# Side-chain requirements of a nanobody against ribosomal protein bS6

The target was bS6, a protein of the bacterial small ribosomal subunit. The site lay mainly on its β-strands, where hydrophobic residues were interspersed with acidic and basic ones, and extended to an acidic terminal loop.

Target sequence: MRPYELMVLIHPDTEEVKAQVDEISEVIKGLGGEFLKADIWGKRRLAYPVNKQIEGYYALLDFNLEPSKVSEIDRLLKLRDRVLRHLIVRLDEE

Starting nanobody: QVQLVETGGGLVQPGGSLRLSCTASGFTVRYSTMTWYRQAPGKQRELVAVILAPGDDTNYTDSVRGRFTISRDNTKNMVYLQMNSLKPEDTAVYYCNVRRYNSWGQGTQVTVSS

The two are predicted to dock like this:
Amino acid sequence: MRPYELMVLIHPDTEEVKAQVDEISEVIKGLGGEFLKADIWGKRRLAYPVNKQIEGYYALLDFNLEPSKVSEIDRLLKLRDRVLRHLIVRLDEE
Amino acid sequence: QVQLVETGGGLVQPGGSLRLSCTASGFTVRYSTMTWYRQAPGKQRELVAVILAPGDDTNYTDSVRGRFTISRDNTKNMVYLQMNSLKPEDTAVYYCNVRRYNSWGQGTQVTVSS
Repeated sequence: MRPYELMVLIHPDTEEVKAQVDEISEVIKGLGGEFLKADIWGKRRLAYPVNKQIEGYYALLDFNLEPSKVSEIDRLLKLRDRVLRHLIVRLDEE
Repeated sequence: QVQLVETGGGLVQPGGSLRLSCTASGFTVRYSTMTWYRQAPGKQRELVAVILAPGDDTNYTDSVRGRFTISRDNTKNMVYLQMNSLKPEDTAVYYCNVRRYNSWGQGTQVTVSS
């Protein structure tokens, strides 16, 4: 397994942001990953519009996962309506 | 062994500028989400700025947006906070933080006073 950080930008109209983040953590676990923590930074103004939104909730999730499973997280996150954008970064690259 | 050292604080007049530096060791800034926090006397520590890895996506608390700029130099393994148009309410100890390791430096004092 390798260490990853996932940033998700969640639609500003979302009523249960923590529930969305919890569901994403369960996707990670379902792929055999080790979920470590999530931070929800609240609703933030965006530097530029994303899907016509000027605000969004930032959430950051830390986890360990097999590198071969990362593309599946990317695919599954693209299917989630409330996720405006995501970015996955491998933390041990040098 | 994760270590962060903030420098560049000082006394400055309102409207002035300072550039804070954060020297990182024990991890690679390029692949880490880095943040600046500040703590004024008697207040809780608050988020000031964030730069996401490995892109240059940044975000700021509203009170500093347009005045402060977070950046990094991956070659030097450093993070910067350029502070322009400083106001007395910016007076605080400023901390660099790496989120993954929840590691903090000792901080650097910024005082904005006439």

All structures and outcomes were computed predictions, untested by experiment. Numbering is sequential along each chain and follows no antibody scheme. Each variant was compared with the reference, the best design up to that point.

## 1. Asp57→Glu

With Asp57→Glu in CDR2, predicted recognition of the target improved. Glutamate kept the salt bridge to target Arg85 and added a hydrogen bond to target Tyr58, probably through its longer reach. This variant became the reference.

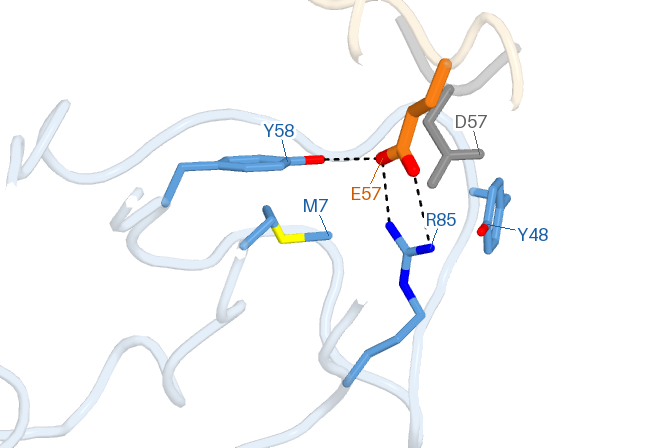
Asp57→Glu near target Tyr58 and Arg85, with the old side chain gray, the new one orange and target residues blue. Only one of the repeated predictions is pictured each time, with dashes for its possible hydrogen bonds; a bond that most other predictions lack is treated as absent in the text.

## 2. Tyr31→Arg and Arg99→Ser

In the variant combining Tyr31→Arg (CDR1) and Arg99→Ser (CDR3), the modelled interaction was strengthened. Arg31 lay against target Leu91, as tyrosine had, but also hydrogen-bonded to the target backbone at Arg90 and Glu93. Ser99 gave up salt bridges to target Glu5, Asp39 and Asp62, yet removed a positive charge beside target Lys37. Both mutations were carried forward, their separate contributions unresolved.

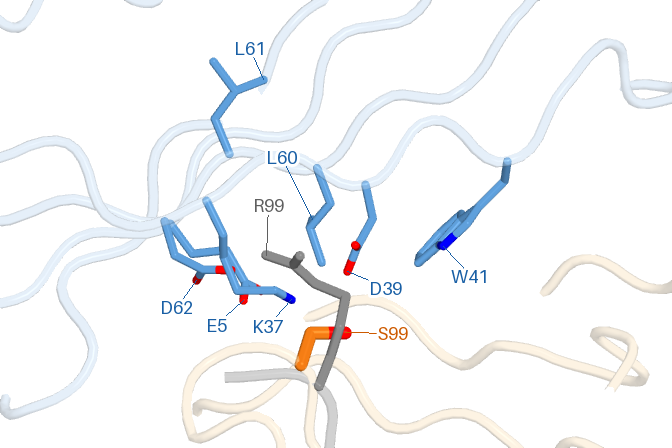
Arg99→Ser among target Glu5, Lys37, Asp39 and Asp62.

## 3. Ser99→His

Ser99→His made little difference to computed complex formation. Histidine kept the backbone hydrogen bond to target Lys37 and added bonds to target Glu5, Asp39 and Asp62. The cost of burying these polar groups may have offset the new bonds. The reference kept serine.

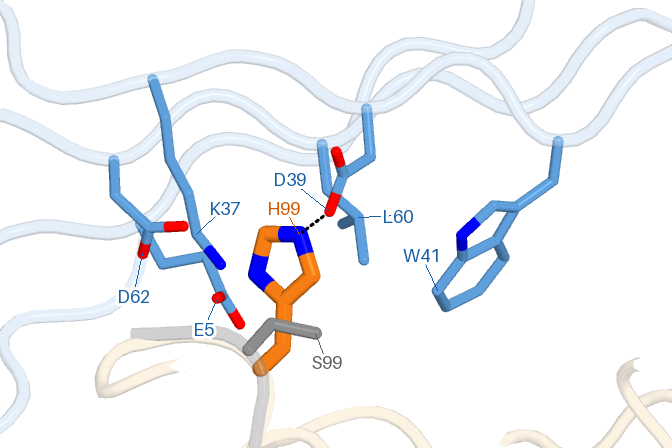
Ser99→His with target Glu5, Lys37, Asp39 and Asp62.

## 4. Arg31→Phe

When the binder took on Arg31→Phe, its predicted engagement was impaired. The ring rested against target Glu93 and Glu94 but could not replace arginine's hydrogen bonds to the target backbone, suggesting that this loop favored a donor. Arg31 was retained.

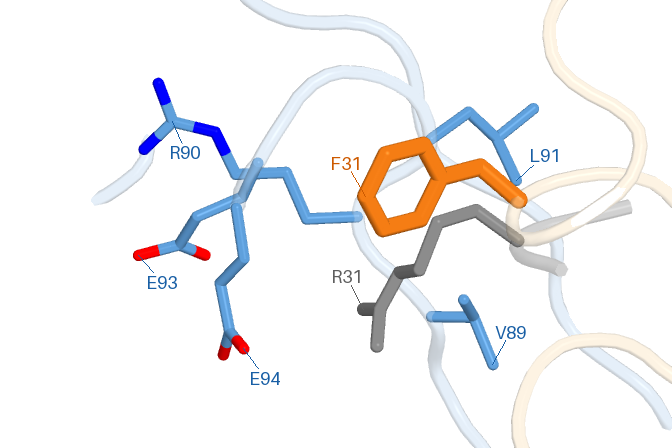
Arg31→Phe beside target Arg90, Leu91, Glu93 and Glu94.

## 5. Pro54→Tyr and Arg100→His

With Pro54→Tyr (CDR2) and Arg100→His (CDR3), predicted recognition deteriorated sharply. Pro54 had contacted target Val89, while Arg100 had hydrogen-bonded to target Asn64 and the Phe63 backbone. The binder shifted, and neither replacement held a lasting contact. Either could have been responsible, and both were discarded.

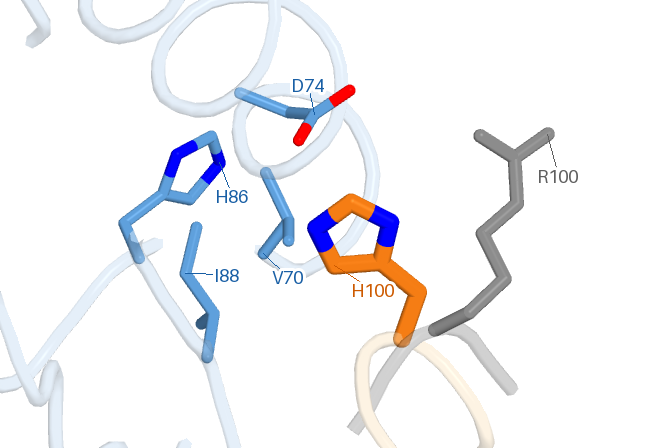
Arg100→His, with the old binder superimposed on the new pose, near target Val70, Asp74, His86 and Ile88.

## 6. Ala53→Gly

In the Ala53→Gly variant, the modelled interaction was strengthened. This CDR2 alanine had only grazed target Val89, and glycine made no persistent contact, so local contacts did not explain the gain. Added backbone freedom may have helped binder Arg31, which now reached target Val89. Gly53 entered the reference.

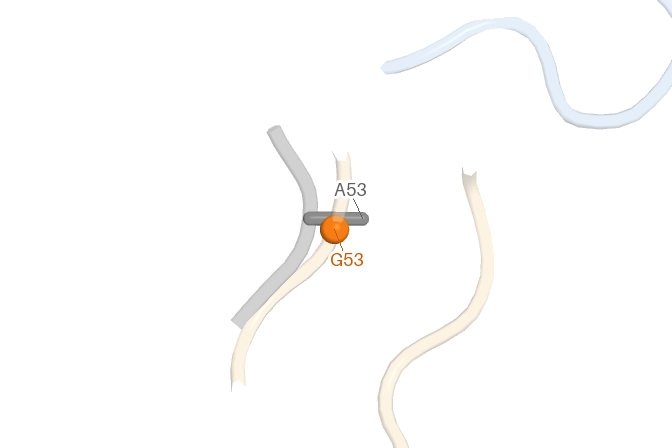
Ala53→Gly, with no target residue near enough to be drawn.

## 7. Ser32→Pro, Asn59→Arg and Ser99→Gly

The consequence of Ser32→Pro (CDR1), Asn59→Arg (CDR2) and Ser99→Gly was a large loss in computed complex formation. Arg59 exchanged asparagine's hydrogen bond to the target Arg45 backbone for one to target Tyr58, and Gly99 lost serine's bonds to target Lys37 and Asp39. Binder Arg31 also lost contacts, perhaps because the adjacent proline distorted CDR1. None was kept.

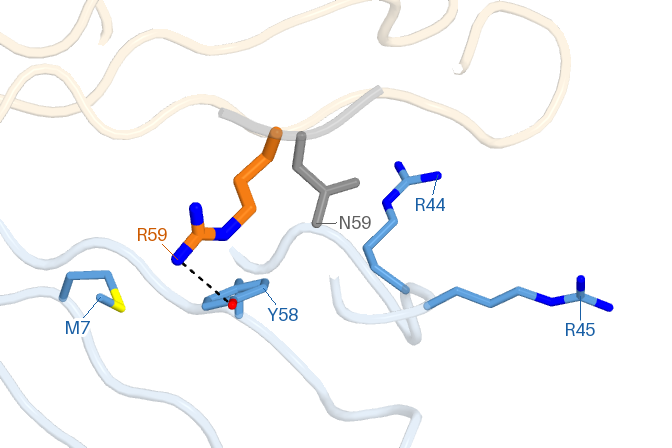
Asn59→Arg near target Arg44, Arg45 and Tyr58.

## 8. Glu57→Asp and Arg100→Asp

Once the binder carried Glu57→Asp and Arg100→Asp, its expected engagement was severely impaired, and it could not be placed reliably. Because the starting design had accommodated Asp57, the likelier cause was Asp100, which would bring a negative charge toward target Asp62. The reference was unchanged.

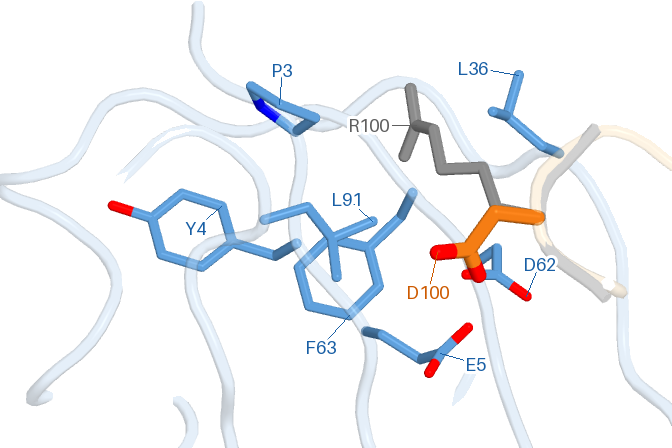
Arg100→Asp, superimposed on the earlier pose, near target Asp62, Phe63 and Leu91.

## 9. Glu57→Gly

With Glu57→Gly, predicted recognition deteriorated. Removing the side chain abolished the salt bridge to target Arg85 and the hydrogen bond to target Tyr58, supporting the value of a long acidic residue here. Glu57 stayed.

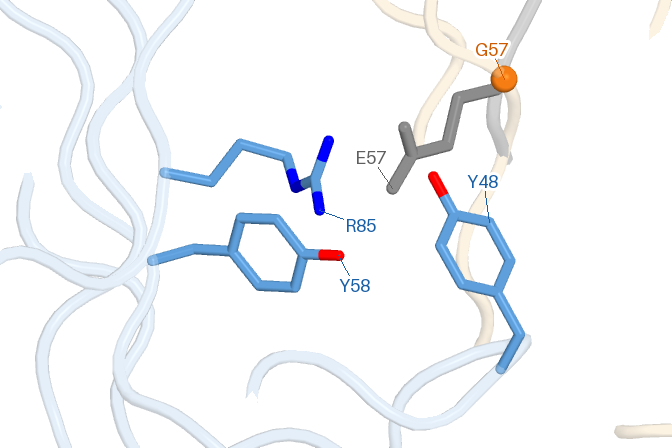
Glu57→Gly beside target Tyr48, Tyr58 and Arg85.

## 10. Arg31→Asp

In the Arg31→Asp variant, the modelled interaction was greatly weakened, and no dependable binding geometry emerged. Arginine had formed a salt bridge with target Glu93, whereas aspartate was presumably repelled by that acidic loop. The mutation was rejected.

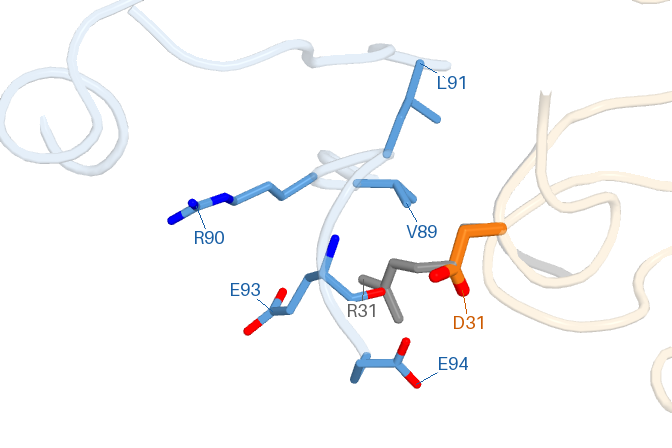
Arg31→Asp, overlaid on the earlier pose, near target Leu91, Glu93 and Glu94.

## 11. Arg31→Tyr and Ser99→Arg

Arg31→Tyr and Ser99→Arg, which restored the starting residues, brought a large loss in computed complex formation. Tyr31 preserved packing on target Val89, Leu91 and Glu93 but none of arginine's polar bonds. Arg99 regained its salt bridges, along with its proximity to the positive target Lys37. The result mirrored variant 2, again without separating the mutations, and the reference stood.

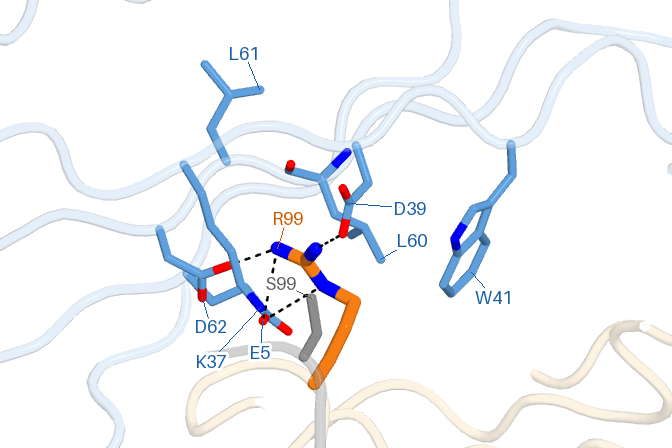
Ser99→Arg among target Glu5, Lys37, Asp39 and Asp62.

## 12. Ser32→Tyr, Asn59→Gln and Ser99→Leu

When the binder acquired Ser32→Tyr, Asn59→Gln and Ser99→Leu, its predicted engagement was strongly impaired. Tyr32 gained packing and a hydrogen bond at target Leu91. Gln59 and Leu99, however, offered only packing where their predecessors had hydrogen-bonded to target Arg45, Lys37 and Asp39, which may have outweighed that gain. All were dropped.

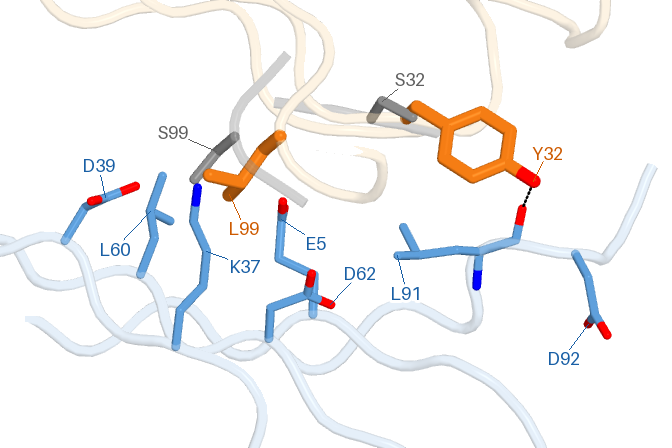
Ser99→Leu and Ser32→Tyr with target Lys37, Asp39, Leu60 and Leu91.

## 13. Asn59→Trp

With Asn59→Trp, predicted recognition declined. The indole lay against target Trp41, Arg44 and Tyr58, but the hydrogen bond to the target Arg45 backbone disappeared. Bulk apparently could not substitute for that bond, and Asn59 remained.

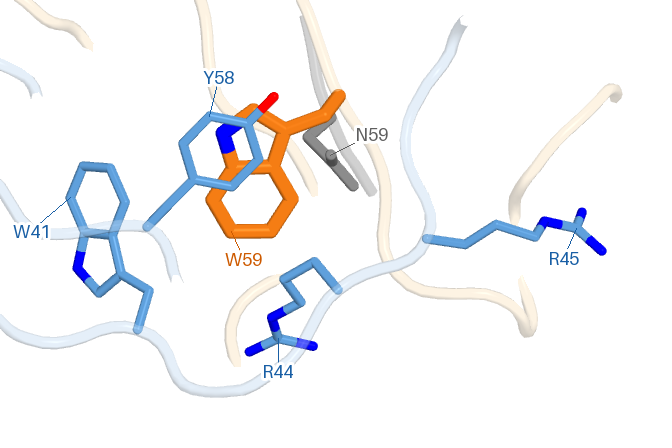
Asn59→Trp near target Trp41, Arg44, Arg45 and Tyr58.

## 14. Leu52→Ile and Ser99→Pro

In the variant with Leu52→Ile (CDR2) and Ser99→Pro, the modelled interaction was strengthened. Ile52 stayed on target Met7 and traded contact with target Trp41 for Tyr58. Pro99 lost the bond to target Asp39, but kept its backbone bond to target Lys37 and settled against target Leu60, possibly also stiffening CDR3. The pair was adopted together.

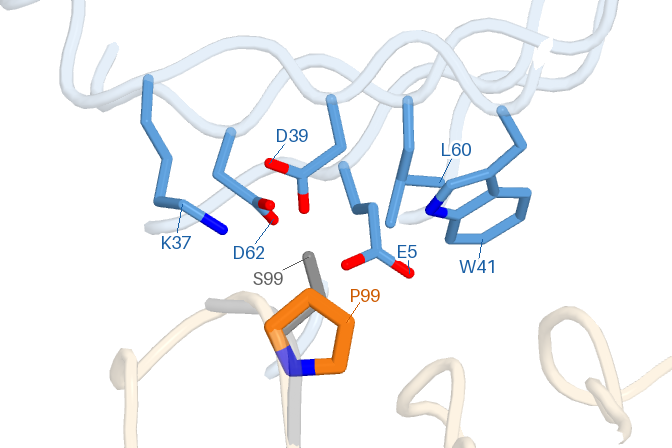
Ser99→Pro beside target Lys37, Asp39 and Leu60.

## 15. Arg31→Tyr and Asn59→His

Arg31→Tyr and Asn59→His led to a large loss in computed complex formation and left the binder's placement uncertain. Both replaced residues had hydrogen-bonded to the target backbone, at Arg90 and Arg45 respectively, so both mutations may have contributed. Neither was retained.

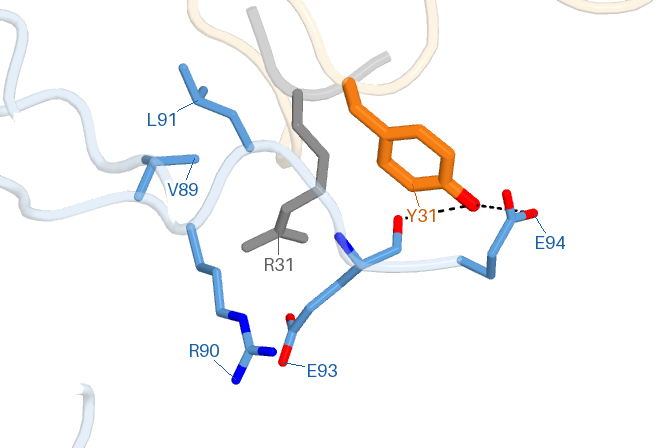
Arg31→Tyr near target Val89, Arg90, Leu91 and Glu93.

## 16. Thr28→Ser, Ser32→Phe and Asp56→Asn

When the binder took on Thr28→Ser, Ser32→Phe and Asp56→Asn, its expected engagement was enhanced. Phe32 packed against target Leu91, which serine had only brushed. Positions 28 (CDR1) and 56 (CDR2) had no stable target contact before or after. The hydrophobic contact was thus a plausible explanation, although no variant isolated it. All three were carried forward.

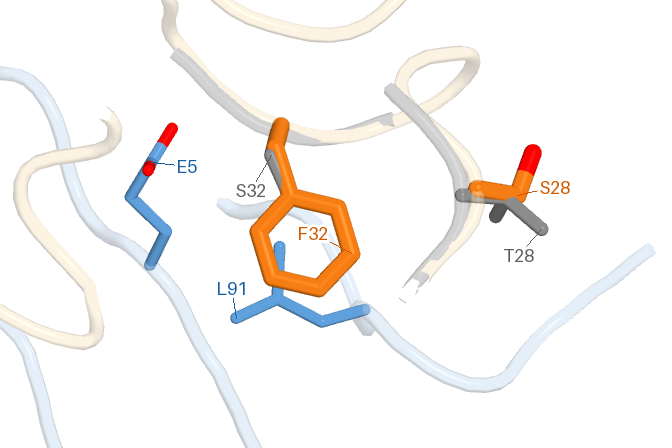
Ser32→Phe and Thr28→Ser with target Glu5 and Leu91.

## 17. Arg100→Gln and Asn102→Asp

With Arg100→Gln and Asn102→Asp in CDR3, predicted recognition deteriorated greatly. Gln100 still touched target Asp62 and Leu91 but lost the hydrogen bonds to target Asn64 and the backbone of Tyr4 and Phe63. Binder position 102 scarcely met target Lys37 in either form, which pointed to the loss of arginine as the main cause. The reference was kept.

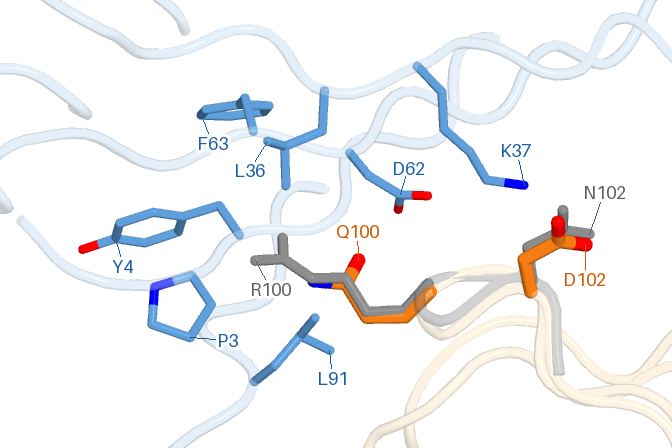
Arg100→Gln and Asn102→Asp near target Tyr4, Lys37, Asp62 and Phe63.

## The resulting design

Variant 16 was the best overall and was predicted to bind far better than the starting nanobody. It carried Thr28→Ser, Tyr31→Arg, Ser32→Phe, Leu52→Ile, Ala53→Gly, Asp56→Asn, Asp57→Glu and Arg99→Pro, and its interface was modelled with confidence.

Final sequence: QVQLVETGGGLVQPGGSLRLSCTASGFSVRRFTMTWYRQAPGKQRELVAVIIGPGNETNYTDSVRGRFTISRDNTKNMVYLQMNSLKPEDTAVYYCNVPRYNSWGQGTQVTVSS

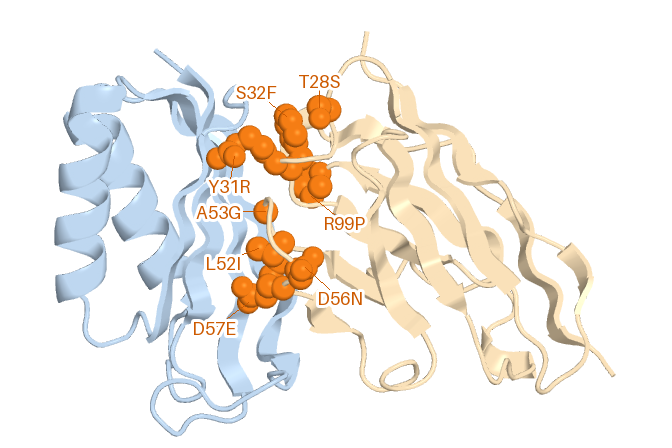
The final complex, with the target pale blue, the binder pale orange and side chains differing from the start as orange spheres.

## What the target asked of a binder

The predictions favored specific polar anchors on the binder: Arg31 at the target's acidic loop, Arg100 at target Tyr4, Phe63 and Asn64, Glu57 between target Tyr58 and Arg85, and Asn59 at target Arg45. All except Glu57 hydrogen-bonded to the target backbone. Packing complemented them, with binder Thr35, Leu47 and Val50 on target Trp41, and binder Pro54 on target Val89.

Glycine was preferred to alanine at binder position 53. The binder's nonpolar Phe32, Ile52 and Pro99, facing target Leu91, Met7 and Leu60 respectively, were also favored, although each was tested only in combination. Additional polar contacts at position 99 brought no evident advantage.

The predictions argued against aromatic or acidic residues at binder position 31, shortening Glu57, enlarging Asn59 and, on the evidence of paired mutations, replacing Arg100. At these anchors, they consistently favored a well-placed hydrogen bond over packing alone.